Client: The target is a Nudix hydrolase domain-containing protein from Pseudomonadota: MRERPSSRLLVIDPDGRLLLFKFVHLAGALTGQQFWATPGGGLDPGESYGAAACREMFEETGIRIDDAGPQIARRSVTFTLVDGEQVSSDERYFLIKVGSADISSTHWTELERAAIAAQRWWHQAELSATSDQVYPEDIVEMLRRAGVW

The starting minibinder is: SSSKLSEEEVEELLRQIKELQEELAELEKEGRHGSMYWNVIMMLSDIAMKLKEYDPDLSAEFNFKVEYDYEEQ

Backbone model:
């Protein structure tokens, strides 16, 4: 019923490492729980998936890109809210190779400043071995299919 | 075959789903669809997949579906 489109970013540095942010849960019974997740976010009204990828890239890393390139993966989640309404989350993943691991938090939103506890560039072996919670669960497969990992 | 969850682990996962659904509903009510919204969706998705492996009928009670596509849309 409700559609929630988003663009997610698989950001790869020159050493083949993946950028993840460590988020901390800010509210509710799960307050203080932490997890690693890809950068990204929902589309603004009228925005294409590619435009959203570029905007979120700038907001979350400070790096401007003019073109997010081709989508390399899609992940669709359907679930029911407590009020009985269904939501369909349509996540589209973009591979973005950057020339440097230098990123900036200057343009983070107020919520991101509160919720992002860390940032880290991960090698494939580290991500495959970690016991930390990492989202989405199929990152390694996405990057392997794309020929990056 | 996959490892099986204990009944206690299943009960904890069900409690977490309810709490995440309530948090998501609050974010929806406030129109907040930023990074925390999507992270709640990711956490819900992770739990739903664990429950689906344990008991597909139980997972279906929450109407959770997760689909992957590694090709262009």
């Amino acid at each position: 019923m409700r559609e929630r489109p988003s663009s997610r970013l698989l950001v790869i540095d020159p050493d083949g490492r993946l950028l993840l942010f460590k988020f901390v849960h800010l509210a509710g019974a799960l307050t203080g729980q932490q997890f690693w997740a890809t950068p990204g976010g929902g589309l603004d009204p009228g925005e294409s998936y590619g435009a959203a990828a570029c905007r979120e890239m700038f907001e979350e890393t400070g790096i401007r890109i003019d073109d997010a390139g081709p989508q390399i993966a899609r992940r669709s989640v359907t679930f029911t809210l407590v009020d009985g309404e269904q939501v369909s989350s349509d996540e589209r993943y973009f591979l973005i190779k950057v020339g440097s691991a230098d990123i900036s938090s200057t343009h983070w939103t107020e919520l991101e400043r509160a919720a992002i506890a860390a940032q880290r560039w991960w090698h494939q072996a580290e991500l495959s071995a970690t016991s930390d919670q990492v989202y989405p669960e199929d990152i390694v497969e996405m990057l392997r299919r794309a020929g990056v990992w | 075959s996959s490892s099986k969850l204990s009944e206690e682990e299943v009960e904890e996962l069900l409690r977490q789903i309810k709490e995440l659904q309530e948090e998501l509903a609050e974010l929806e009510k406030e129109g907040r669809h930023g990074s925390m919204y999507w992270n709640v969706i990711m956490m819900l998705s992770d739990i739903a997949m664990k429950l689906k492996e344990y008991d597909p009928d139980l997972s279906a009670e929450f109407n959770f579906k997760v689909e992957y596509d590694y090709e262009e849309q």

Consultant: All the structures and binding effects discussed here come from prediction, with no laboratory measurement behind them.

Client: The first round changes binder methionine 42 to tryptophan and aspartate 46 to tyrosine, in the second helix. Both originals touch target Tyr135, and Met42 also meets Pro136.

Consultant: The predicted effect is negative, so the starting design stays as the parent, the best so far. Trp42 reaches target Arg8, Ala37, Glu91 and Tyr135, hydrogen-bonding to Glu91, while Tyr46 finds no stable partner. Either edit could be responsible.

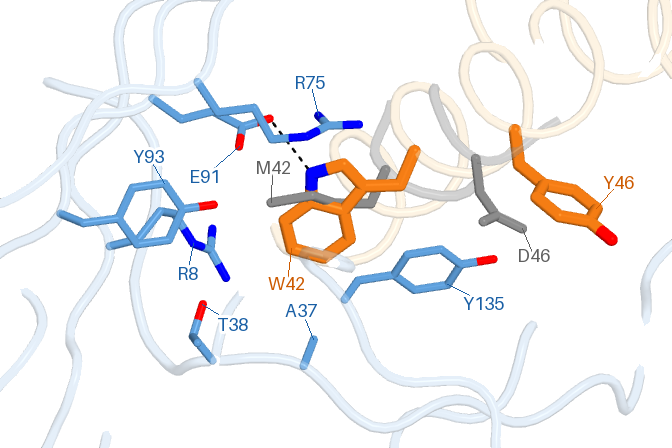
Methionine 42 to tryptophan and aspartate 46 to tyrosine, with old side chains gray, new ones orange, and target residues including Glu91 and Tyr135 blue. Here and below, any dashes link polar atoms that lie close in one sampled model; some don't hold up in repeat predictions, and the text doesn't count them.

Client: What about asparagine 63 to glutamate? This loop residue hydrogen-bonds to target Thr80.

Consultant: It is predicted to be neutral and is not kept. Glutamate also bonds to Thr80, so it probably fills the same role.

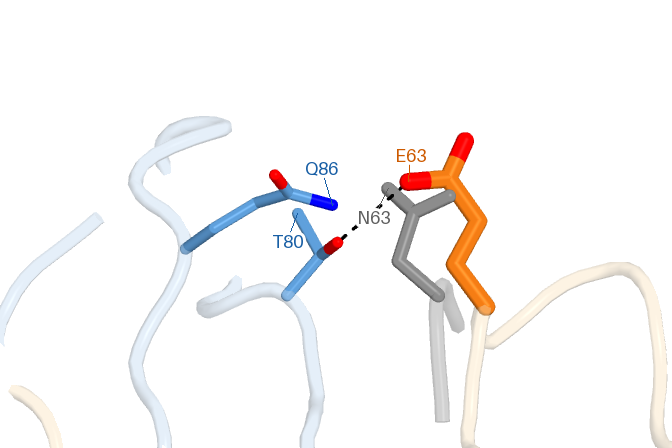
Asparagine 63 to glutamate, beside target Thr80 and Gln86.

Client: In the first helix, leucine 20 goes to isoleucine and leucine 24 to alanine. Leu20 touches target Leu30, and Leu24 touches Phe79 and Leu81.

Consultant: This design is less likely to bind, by the model, and is dropped. Ile20 still meets target Leu30, but Ala24 hardly reaches its partners. Lost hydrophobic packing is a plausible cause, though neither edit is tested alone.

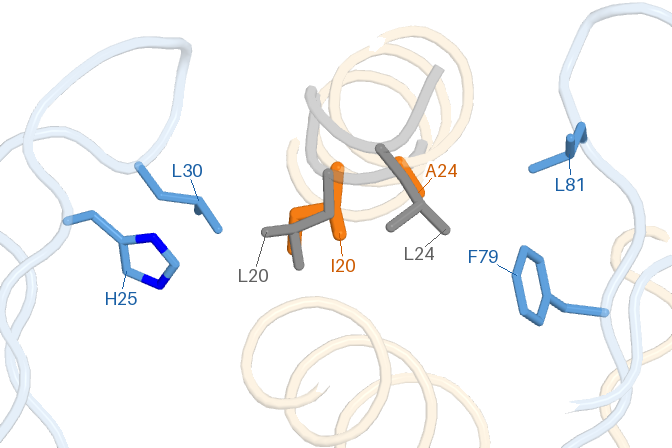
Leucine 20 to isoleucine and leucine 24 to alanine, with target Leu30, Phe79 and Leu81.

Client: And glutamate 28 to arginine? In that same helix, Glu28 forms salt bridges with target Arg2 and Arg4 and touches Leu81.

Consultant: The predicted effect is neutral, and the parent stands. Arg28 pairs with target Glu85 instead, which may offset the lost bridges.

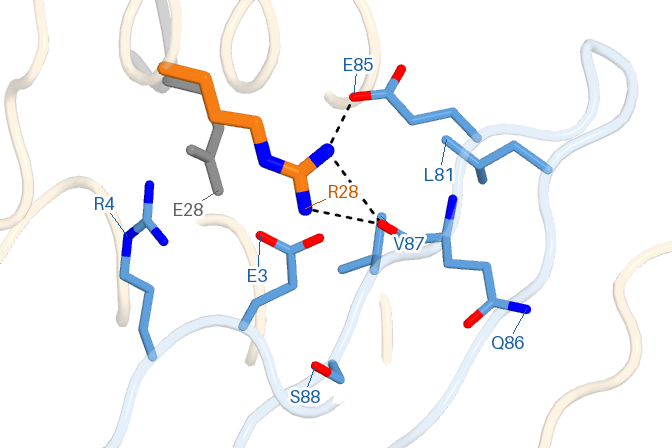
Glutamate 28 to arginine, near target Arg4, Leu81 and Glu85.

Client: Next come glutamate 19 to valine and asparagine 39 to methionine, one in each helix. Glu19 touches target Ala29; Asn39 lies against Phe23 and Phe35.

Consultant: Together they are predicted to be neutral, and neither is kept. Both retain those neighbors, with Val19 adding target Leu30 and Met39 adding Ala37. Contacts elsewhere come and go, perhaps canceling any gain.

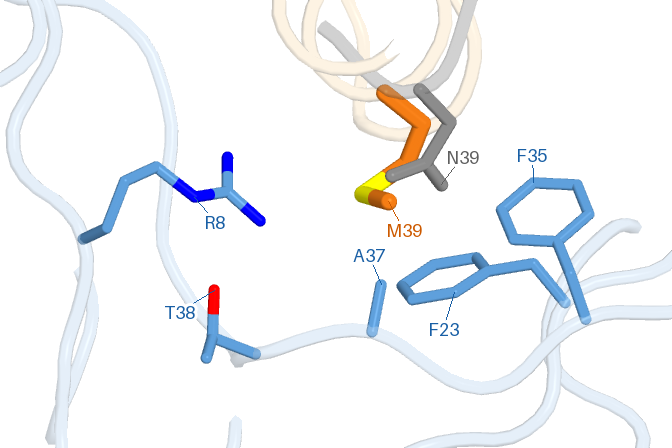
Asparagine 39 to methionine, with target Phe23, Phe35 and Ala37.

Client: How does glutamate 72 to tyrosine fare? Glu72, in the binder's tail, has no lasting target contact.

Consultant: The predicted effect is strongly positive, and this becomes the parent. Tyr72 rests against target Pro70, where its ring plausibly anchors the tail on a nonpolar surface. Distant contacts shift too: binder Glu23 gains a hydrogen bond to the target's Leu26 backbone, while binder His33 leaves target Arg4. Some benefit may therefore come from an adjusted overall fit.

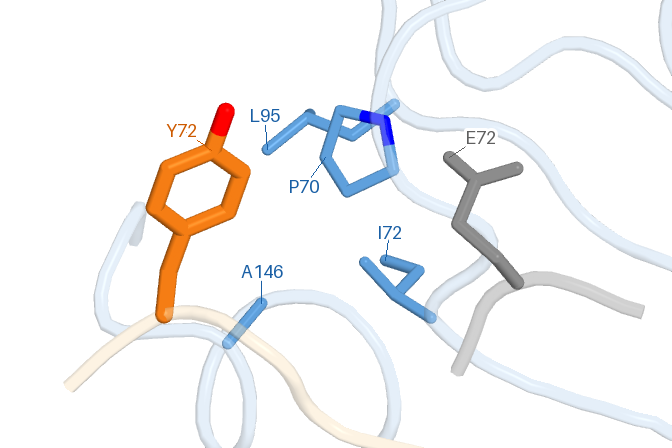
Glutamate 72 to tyrosine near target Pro70, Ile72 and Ala146, with the old binder laid onto the new pose.

Client: What of glutamate 19 to tyrosine? Glu19 now touches target Ala29 and Leu30.

Consultant: Binding is about as likely as before, by the model, so Glu19 stays. The ring meets the same two loop residues and seems to add little.

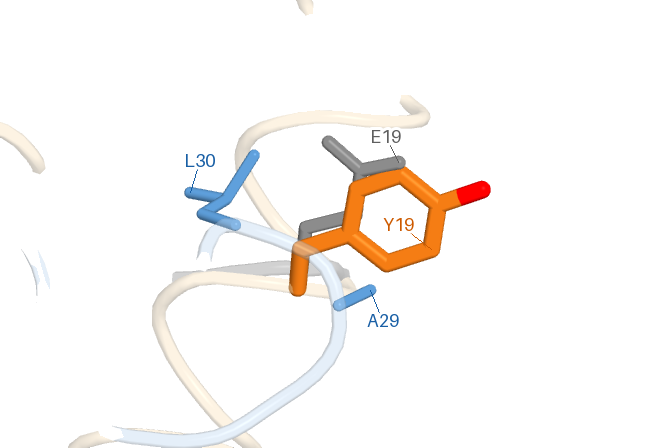
Glutamate 19 to tyrosine, beside target Ala29 and Leu30.

Client: Then glutamine 21 to valine, in the first helix. Gln21 hydrogen-bonds to the target's Thr80 backbone and touches Val82.

Consultant: This is predicted to be neutral and is not adopted. Valine only grazes target Val82 and its side chain cannot hydrogen-bond, suggesting that the bond is dispensable.

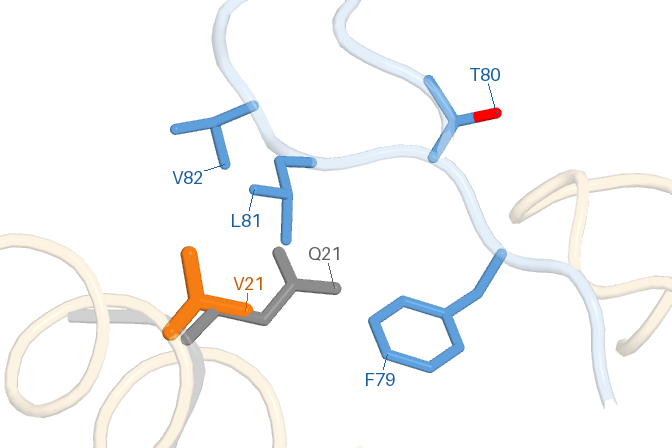
Glutamine 21 to valine, with target Thr80 and Val82.

Client: Now methionine 42 to glutamate, with asparagine 63 to tryptophan. Met42 sits among target Arg8, Glu91, Tyr135 and Pro136; Asn63 now shares a backbone hydrogen bond with target Thr78.

Consultant: The pair is predicted to be deleterious and is discarded. Glu42 gains a salt bridge to target Arg8 and a hydrogen bond to Tyr93, but lies near the negative Glu91. Trp63 loses the backbone bond and only brushes target Phe79 and Thr80. Repulsion, lost pairing or both could outweigh the gains.

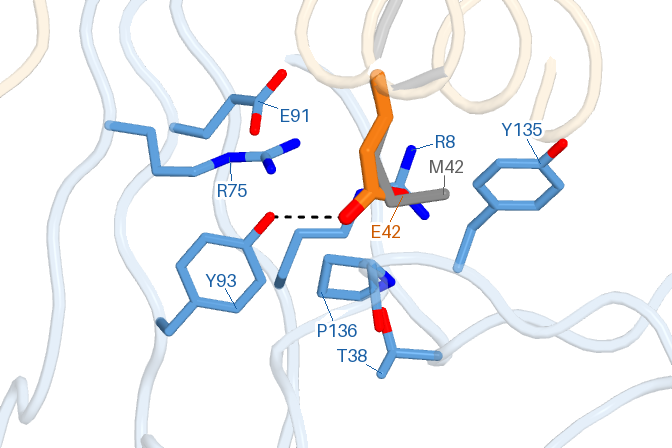
Methionine 42 to glutamate, among target Arg8, Glu91 and Tyr93.

Client: And asparagine 39 to phenylalanine? In this parent, Asn39 hydrogen-bonds to target Arg8 besides touching Phe23 and Phe35.

Consultant: The design is far less likely to bind, by the model, so Asn39 stays. Phe39 keeps the aromatic neighbors but loses the bond, and binder Gln21 lets go of target Thr80 and Val82. Methionine is tolerated here in the earlier paired edit, so the trouble may be the rigid ring, or a bond that matters only in the newer fit.

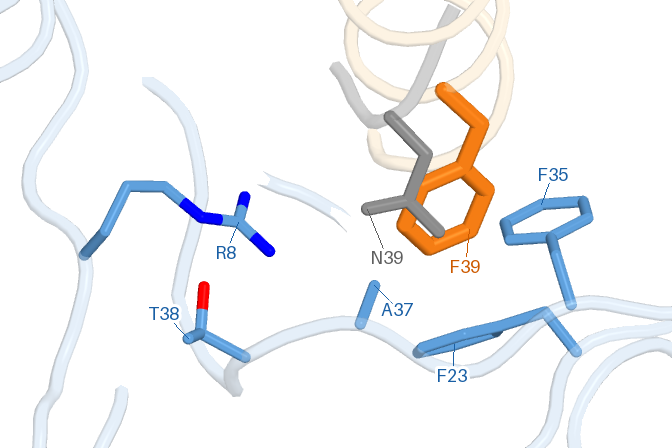
Asparagine 39 to phenylalanine, with target Arg8, Phe23 and Phe35.

Client: What about glutamate 19 to leucine plus leucine 20 to tyrosine? Both originals touch target Leu30, and Glu19 also meets Ala29.

Consultant: The predicted effect is neutral, leaving the parent unchanged. Both still touch target Leu30, and Tyr20 adds contact with His25 and a hydrogen bond to Tyr135. The contacts do not explain why no gain follows.

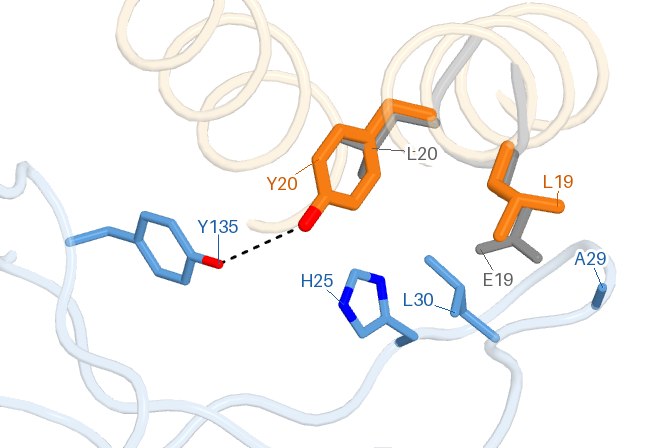
Glutamate 19 to leucine and leucine 20 to tyrosine, near target His25, Leu30 and Tyr135.

Client: Next are isoleucine 41 to leucine and lysine 65 to asparagine. Ile41, in the second helix, touches target Arg4 and Phe79. Lys65, in the binder's strand, pairs backbones with target Ser76.

Consultant: They are predicted to be beneficial, and both enter the parent. Leu41 keeps the same neighbors, while Asn65 pairs with target Thr78 and binder Asp69 gains a backbone bond to target Arg74. Better strand alignment may be the reason, but neither edit can take the credit alone.

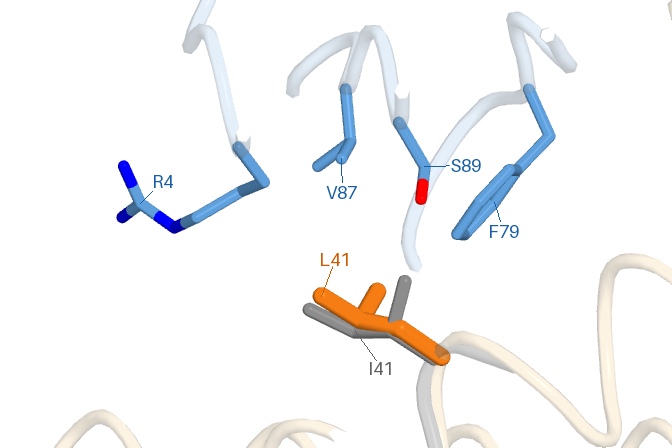
Isoleucine 41 to leucine, beside target Arg4 and Phe79.

Client: How about alanine 25 to threonine? From the first helix, Ala25 just skims target Val82.

Consultant: A neutral effect is predicted, and alanine remains. Threonine makes equally faint contact, probably too peripheral to matter.

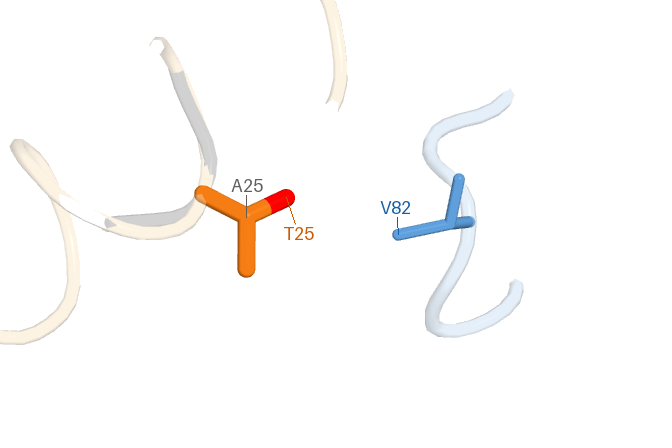
Alanine 25 to threonine, near target Val82.

Client: Then glutamate 23 to proline and tyrosine 68 to isoleucine. Glu23 hydrogen-bonds to target His25 and the Leu26 backbone, and touches Ala27. Tyr68, on the strand, leans against target Arg75.

Consultant: The predicted effect is negative, so both are dropped. Pro23 scarcely reaches target Ala27 and Gly28, and Ile68 has no consistent contact. Proline may also disturb the first helix, though the two edits' costs cannot be separated.

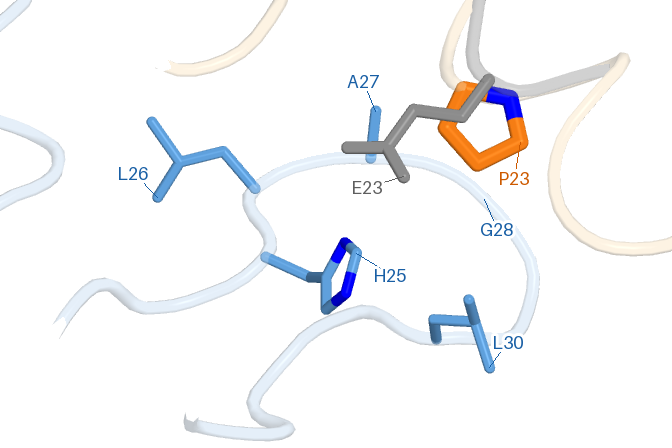
Glutamate 23 to proline, with target His25, Leu26, Ala27 and Gly28.

Client: What about glutamate 23 to aspartate with methionine 36 to tyrosine? Glu23 has those same bonds, and Met36, in the second helix, lies across target Phe23 through Leu26, plus Phe35.

Consultant: Binding is less likely, by the model, and the parent stands. The shorter Asp23 loses its hydrogen bonds. Tyr36 bonds to target His25 but gives up the rest of the patch, which flexible methionine may fit better. Binder Tyr72 also leaves target Pro70.

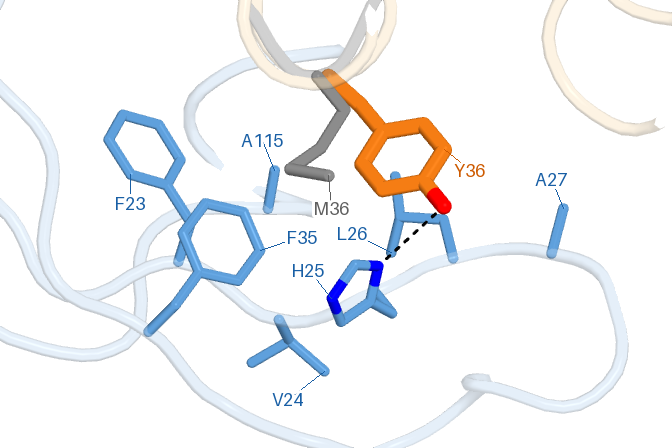
Methionine 36 to tyrosine, among target Phe23, His25 and Phe35.

Client: Glutamate 23 to aspartate comes again, now with leucine 13 to lysine. Glu23 holds target His25 and Leu26, while Leu13, earlier in that helix, has no regular target partner.

Consultant: This combination is predicted to be neutral and is not kept. Asp23 touches target Gly28, and Lys13 forms a salt bridge with target Glu137. Either that bridge compensates for aspartate, or aspartate costs little and Tyr36 explains the previous round.

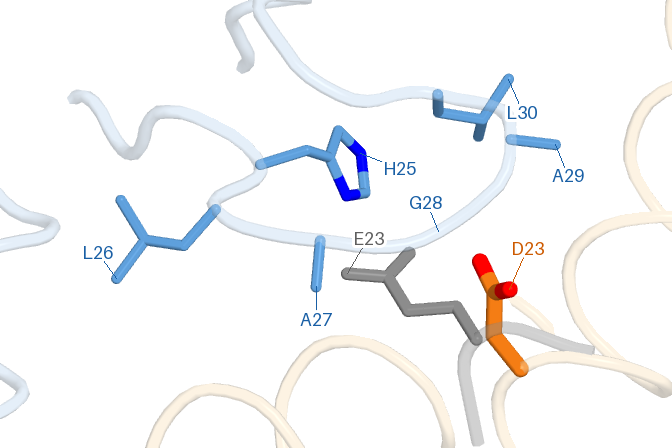
Glutamate 23 to aspartate, near target His25, Leu26 and Gly28.

Client: And leucine 41 to arginine with tyrosine 70 to serine? Leu41 touches target Arg4 and Phe79. Tyr70, in the tail, hydrogen-bonds to target Asp138 and lies against Glu141, Met142 and Arg145.

Consultant: They are predicted to be deleterious, and neither is retained. Arg41 bonds to the target's Ser88 backbone but puts positive charge beside Arg4, and Ser70 keeps none of the ring's contacts. Repulsion and lost packing are both plausible causes.

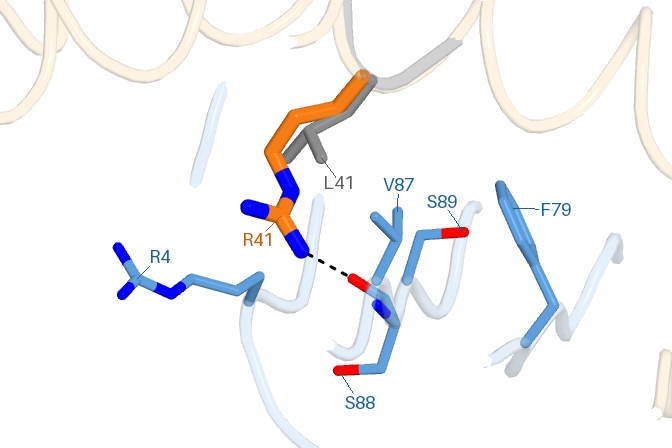
Leucine 41 to arginine, with target Arg4, Phe79 and Ser88.

Client: Which design is best overall?

Consultant: The one carrying glutamate 72 to tyrosine, isoleucine 41 to leucine and lysine 65 to asparagine. It is far more likely to bind than the start, by the model, and its interface is predicted with confidence. Its sequence is: SSSKLSEEEVEELLRQIKELQEELAELEKEGRHGSMYWNVLMMLSDIAMKLKEYDPDLSAEFNFNVEYDYEYQ

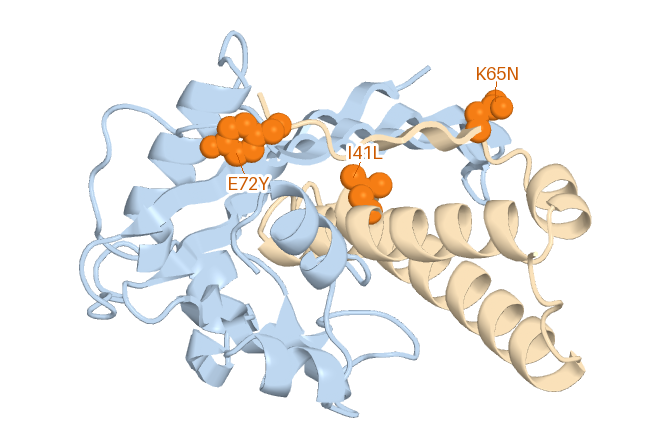
The final complex, with the target pale blue, the binder pale orange and side chains that differ from the start as orange spheres.

Client: So what does this target want from a binder?

Consultant: Most clearly, the predictions favor tyrosine at binder position 72, against target Pro70, Ile72 and Ala146. Beside it, binder Tyr70 covers the target helix around Met142, and binder residues 65, 67 and 69 pair backbones with target Thr78, Ser76 and Arg74.

In the binder's helices, they favor hydrophobic Leu24 and Leu41 against target Phe79, flexible methionines at 36 and 42, and small, polar Asn39 bonding to target Arg8. Except for Asn39, that evidence comes from paired edits. Binder Trp38 also sits in the interface, but is untested.

Binder positions 19, 21 and 25 appear tolerant. The predictions argue against phenylalanine at 39 and, less certainly, against proline at 23, bulky rings at 36 or 42, smaller side chains at 24, 68 or 70, and like charges beside target Arg4 or Glu91.